# Shaping a minibinder for a DUF3830 family protein

A tryptophan on a loop is the most distinctive residue of this binding site, which lies on a DUF3830 family protein from Coriobacteriaceae. Every structure and binding outcome described here came from computation, with nothing measured in the lab.

Target sequence: MAQKLKITLGGESYLADLLWQEAPRTCEAFIAACPFESRIFSAKICDAEVTYPVPGEIADLDLMENPKFEEPAGAVVWYGAWSSICIFFDICEPYGTCNMFARICDADRERFAAACRAVWDDQGAPIRNEIVDVEDEEA

Starting minibinder, 91 residues: SILERIADGMTDEELEDAVELAYLLHEPIVYGSATEEEWQEMVEVFNSLPDDIMLFFLFGGDALFDEILERRGLRVPYDLEAFLERMRRKR

Predicted starting complex, target first:
Amino acid sequence: MAQKLKITLGGESYLADLLWQEAPRTCEAFIAACPFESRIFSAKICDAEVTYPVPGEIADLDLMENPKFEEPAGAVVWYGAWSSICIFFDICEPYGTCNMFARICDADRERFAAACRAVWDDQGAPIRNEIVDVEDEEA
Amino acid sequence: SILERIADGMTDEELEDAVELAYLLHEPIVYGSATEEEWQEMVEVFNSLPDDIMLFFLFGGDALFDEILERRGLRVPYDLEAFLERMRRKR
Repeated sequence: MAQKLKITLGGESYLADLLWQEAPRTCEAFIAACPFESRIFSAKICDAEVTYPVPGEIADLDLMENPKFEEPAGAVVWYGAWSSICIFFDICEPYGTCNMFARICDADRERFAAACRAVWDDQGAPIRNEIVDVEDEEA
Repeated sequence: SILERIADGMTDEELEDAVELAYLLHEPIVYGSATEEEWQEMVEVFNSLPDDIMLFFLFGGDALFDEILERRGLRVPYDLEAFLERMRRKR
């Protein structure tokens, strides 16, 4: 059994792997904040970024455990200065350094990117994050 | 920072509006304080903004905004109803 992030957007669900080796404290804090609901926005300036605030107080998330300047496709990052998750569903140069703590699983990445592109025309759509236990297939 | 450079090219009114919108979109989501009608109107304002002002919403920060405003002697009330009324009058 492995903990994964489950993202529900547009009536569909997608899984992301938590980066425990690179960002253990961020992963612990985010797990403690889940489950939560928020509203997701397309950046529109950059075709490959969506963002949503995380409600509540996430303790000690001014940390930059796994700083990235260029994110791989599917990167899930914490932008603590603004209490927000950003997801770069394709390669994109973010403004400033972002703390990457998860990544959309390969199997879901293309489908999730399509869902994120739809946010362009549906700003403020509901999004839900929760932690689920999934069976490890082949370690 | 890139936001400081962008702010240098803005009028006082443009900067006040950018910072206030960024905060007012963020806070109601965190605390659930906006009505659906207020929410829809804020999204309309967001979608009407020039690219540079959108960067304030996407990559802001309370401490950075406070510093930028203070250096120019500006203050914003962060009052959702007053902000939306002001935007309506600009249309």

That tryptophan, target W82, initially met binder Y23, H26 and F65. Binder helices 2 and 3 covered a target strand bearing R39 and F41, while helix 4 reached target K44, I45 and Y95. Each variant was made from the best design so far and compared with it.

1. I29W+N47G was computed to be unfavorable. Binder I29, in helix 2, had nestled among target R39, F41 and P53, while N47 in helix 3 only grazed the target. Tryptophan may have been too bulky, or glycine may have loosened the helix, but no reliable complex was predicted to show which.

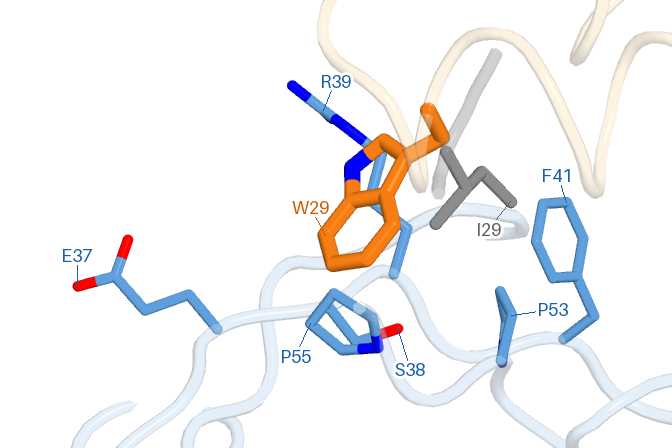
I29W near target R39, F41 and P53, with the old side chain gray, the new one orange and target residues blue. Only one of the repeated predictions is pictured each time, with dashes for its possible hydrogen bonds; the discussion ignores those that don't recur across predictions.

2. With H26L+F59Y, predicted affinity fell. Binder H26 in helix 2 had hydrogen-bonded to the backbone of target W82, which leucine's side chain cannot do. Binder F59 in helix 4 had rested against target E49 and Y95. The variant's placement was uncertain, so the starting design stayed.

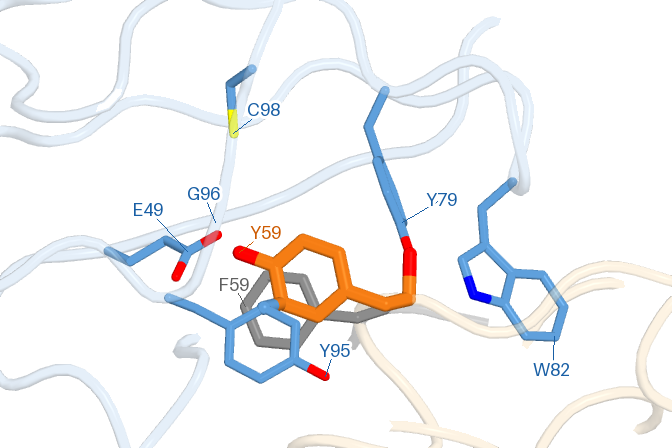
F59Y beside target E49, Y79 and Y95.

3. W39F+D62P was a better predicted binder and was carried forward. In helix 3, the smaller ring kept target R39 and F41 and added G124. In helix 5, proline lay against target W82, which aspartate had only brushed, and may suit that ring better than a charge does. Binder A22 and L25 also gained contacts, although F57 lost its backbone hydrogen bond to target W82. Either replacement could explain the gain.

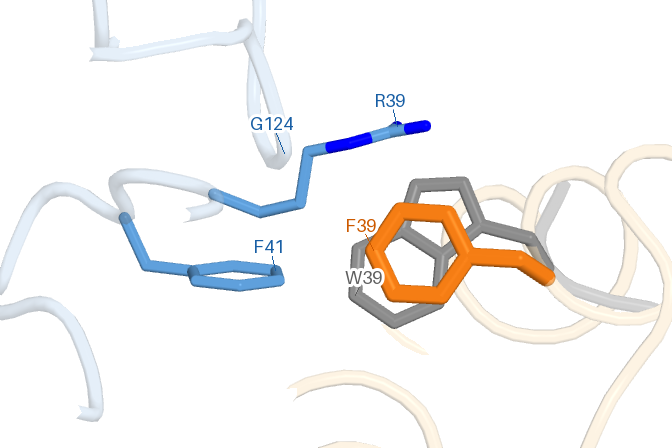
W39F with target R39, F41 and G124.

4. Predicted binding was much weaker with E36Y+G61Y. Binder E36 in helix 3 had formed a salt bridge with target R39, and loop residue G61 had skimmed target A81 and W82. Losing the charge or crowding the loop could each be responsible, though the new contacts could not be modelled reliably.

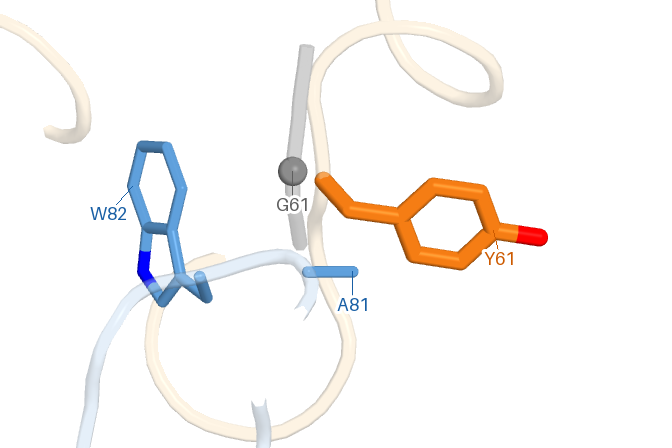
G61Y next to target A81 and W82.

5. F39L+V43S made predicted affinity fall sharply. These helix 3 positions had covered target R39, F41, Q123 and G124. Smaller side chains, one of them polar, plausibly left that patch poorly filled, but the prediction offered no dependable arrangement to inspect.

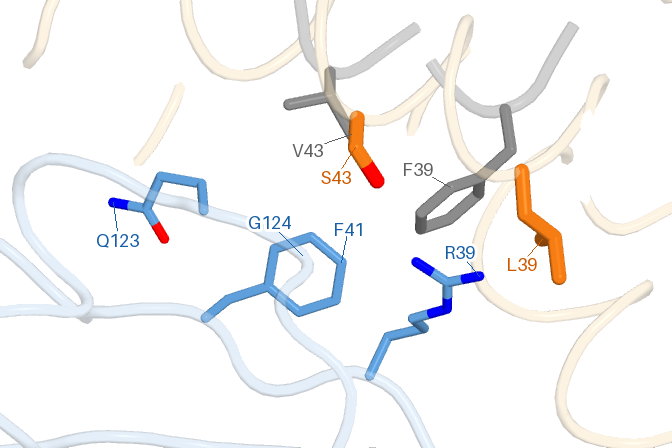
F39L+V43S with target R39, F41, Q123 and G124.

6. H26F+G60P gave a poorer predicted binder. Phenylalanine reached target F41 but gave up histidine's hydrogen bond to target W82. In helix 4, proline lost the backbone bond from binder G60 to target Y79, and binder F57 slipped off target F41 and P53. The added packing apparently could not offset these losses.

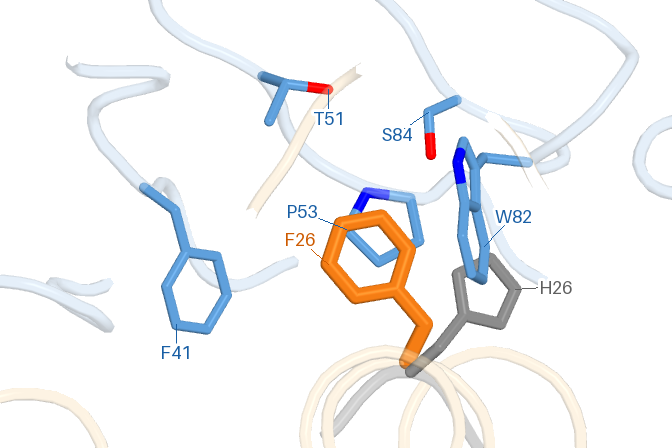
H26F among target F41, P53 and W82.

7. Predicted affinity decreased with L3K+F56A. Neither position, in helices 1 and 4, had more than a glancing contact with the target before or after. Yet binder I2 lost target Y95, and binder F57 lost target P53, so the original hydrophobic residues may have supported the binder's own fold.

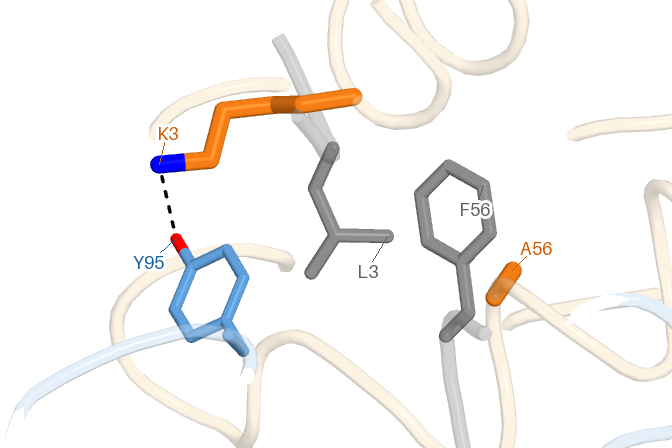
L3K+F56A shown with target Y95.

8. A22V+F39L was computed to be unfavorable. Valine in helix 2 loosened alanine's contact with target W82, while leucine let go of target F41 and G124 and scarcely reached R39. New hydrogen bonds from binder Q40 and N47 to target R39 and Q123 seemingly did not make up for the missing packing.

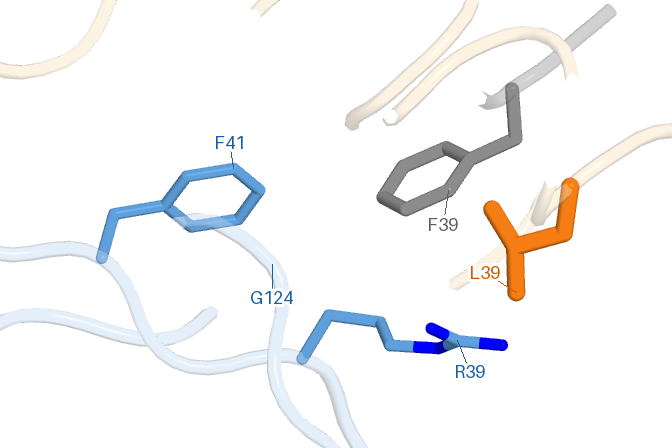
F39L beside target R39, F41 and G124.

9. L25F alone led to weaker predicted binding. Both side chains lay against target F41 from helix 2, but binder I2, F46 and F57 lost contacts with target Y95, F41 and P53, respectively. The larger ring may have nudged the interface out of register.

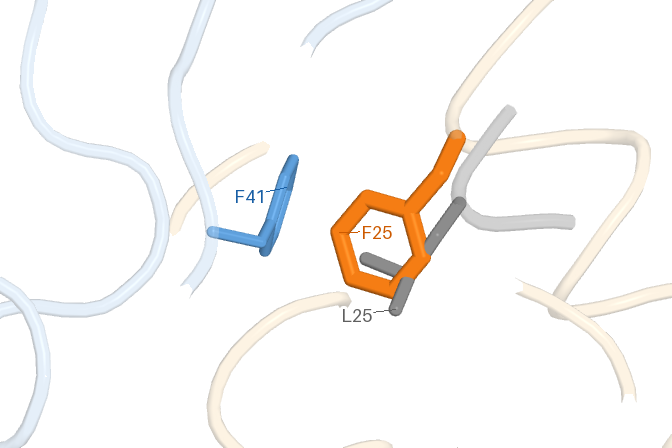
L25F next to target F41.

10. L25Q+F59Y was a far poorer predicted binder. Polar glutamine lost leucine's packing with target F41. Tyrosine gained a hydrogen bond to target E49, but binder F57 and L58 shed contacts with the target's strands. One new polar bond was probably a poor trade for that hydrophobic coverage.

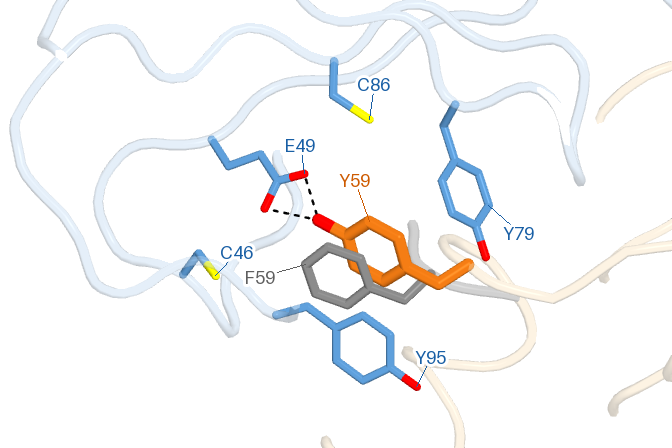
F59Y among target C46, E49, Y79 and Y95.

11. With F59G+G60A, predicted affinity fell. Removing the binder's ring ended its packing with target C46 and Y95, and both positions lost their backbone hydrogen bonds to target Y79. Backbone bonds can depend on side chains to position them, which may be what happened here.

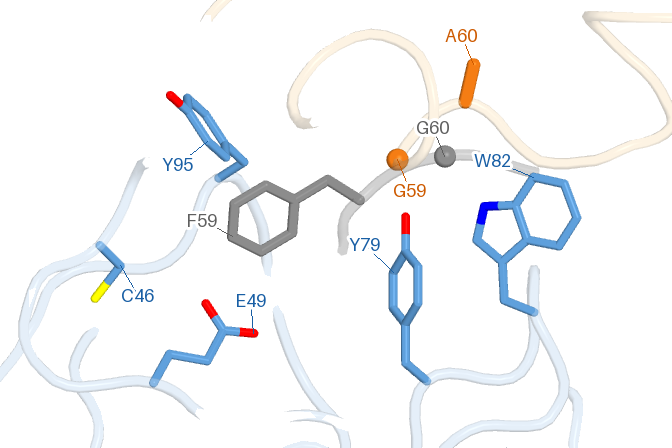
F59G+G60A near target C46, Y79 and Y95.

12. A22W+G61V was computed to be strongly unfavorable. Both small binder residues had sat near target W82, where larger ones might clash, and valine also restricts a loop far more than glycine does. Without a trustworthy model of the complex, these explanations remained tentative.

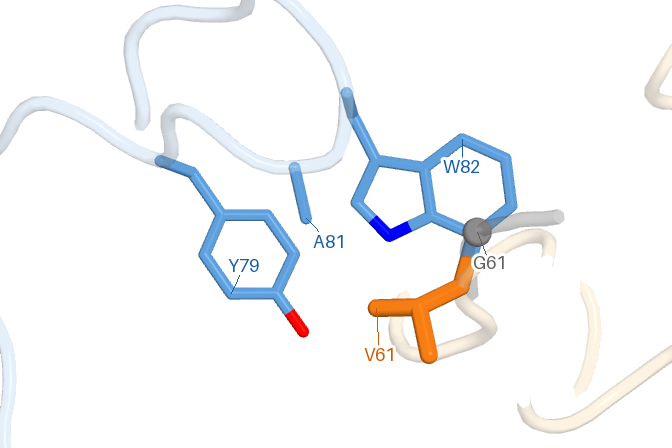
G61V with target Y79, A81 and W82.

13. Predicted affinity decreased steeply with H26F+V43N. Phenylalanine again lost histidine's hydrogen bond, and asparagine exchanged packing against target Q123 for a bond to its backbone. Binder F57 regained its backbone bond to target W82 but left F41 and P53, while binder F39 left target G124. The lost packing may have outweighed the new bonds.

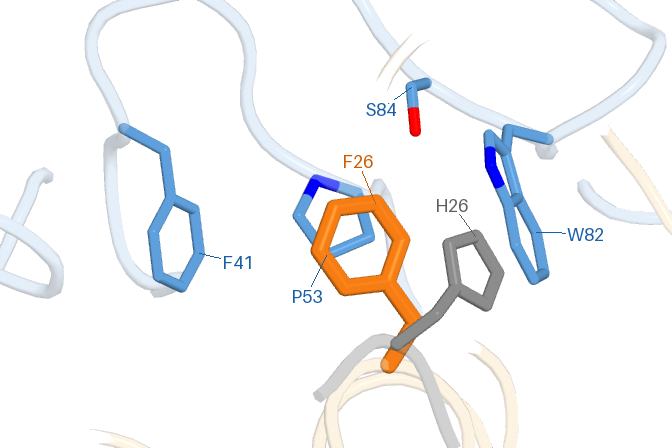
H26F beside target F41, P53, W82 and S84.

14. L55F+F57V made predicted binding much stronger and became the best design so far. In helix 4, binder F55 extended beyond target I45 to C46 and Y95, while V57 gave up the old ring's contacts with target F41, T51 and P53. Binder L58 now reached target F41, and binder F59 left target Y95 and gained A43 and T51, although binder G60 lost its hydrogen bond. Moving the bulk may have seated the helix better, but neither replacement was tested alone.

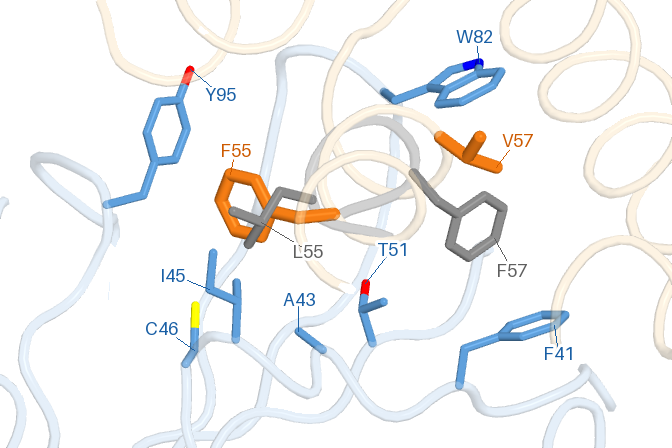
L55F+F57V with target F41, I45, C46, T51 and Y95.

15. Predicted affinity rose with A22S+M54Q, and both were kept. Serine turned alanine's packing with target W82 into a hydrogen bond while staying small. Glutamine in helix 4 only grazed target K44, where methionine had packed. The new bond is a plausible cause, though the two effects were not separated.

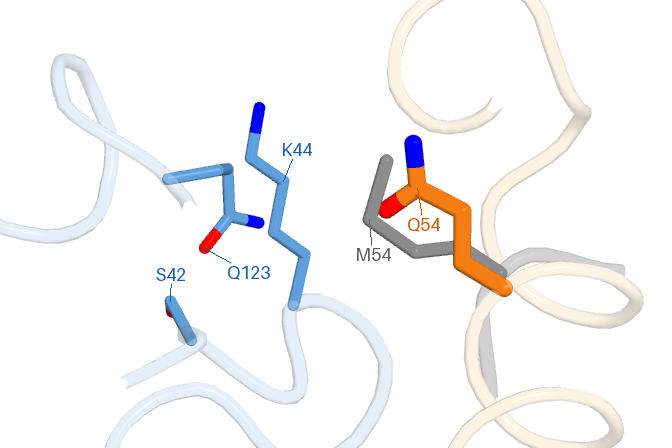
M54Q near target S42, K44 and Q123.

16. P28A was computed to be favorable and was retained. Neither residue made a lasting target contact, but neighboring binder I29 recovered the packing with target F41 that it had lost in the previous variant. Alanine suits a helix better than proline, so it may have helped by relaxing helix 2.

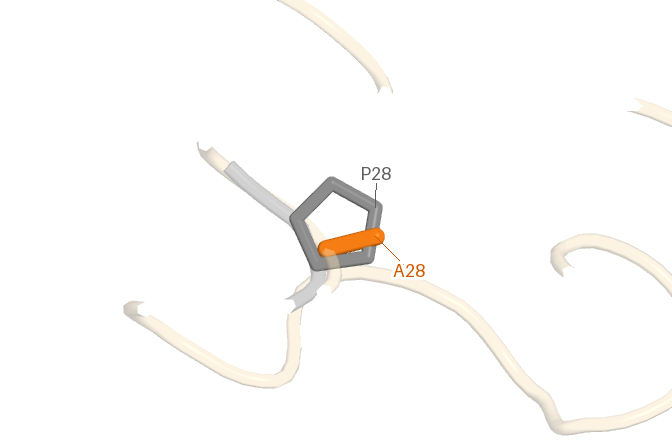
P28A, with no target residue close enough to be drawn.

The best design overall combined W39F+D62P, L55F+F57V, A22S+M54Q and P28A. It was a far better predicted binder than the start, with a confidently modelled interface.

Final sequence: SILERIADGMTDEELEDAVELSYLLHEAIVYGSATEEEFQEMVEVFNSLPDDIQFFVLFGGPALFDEILERRGLRVPYDLEAFLERMRRKR

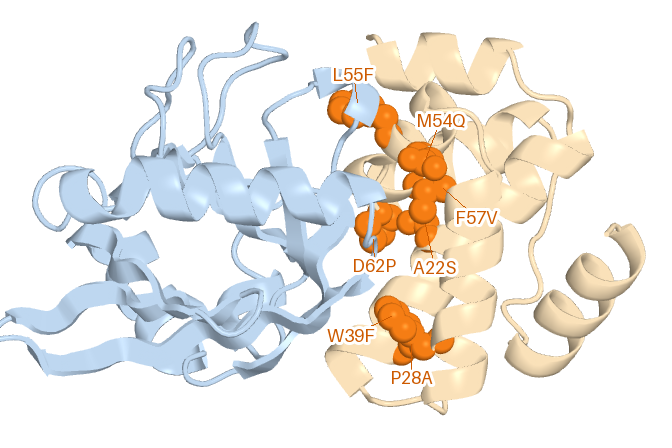
The whole final complex, with the target pale blue, the binder pale orange and side chains that differ from the start as orange spheres.

The predictions favored a closely fitted, mostly hydrophobic surface over target F41 and its neighbors, supplied by binder L25, I29, F39, F46 and L58, with binder E36 pairing with target R39. On helix 4, they favored F55 against target I45 and C46 together with the smaller V57, and F59 against target A43, T51 and Y79. Target W82 was best surrounded by a small hydrogen-bonding residue, binder S22, and the rings of binder Y23, H26, P62 and F65. Alanine was preferred to proline at binder position 28.

The predictions disfavored phenylalanine at binder position 25. Other warnings came from paired replacements and are less certain: avoid bulk at binder positions 22, 29 and 61, leucine at 39, polar residues at 25 and 43, and the loss of H26, E36, F59 or G60.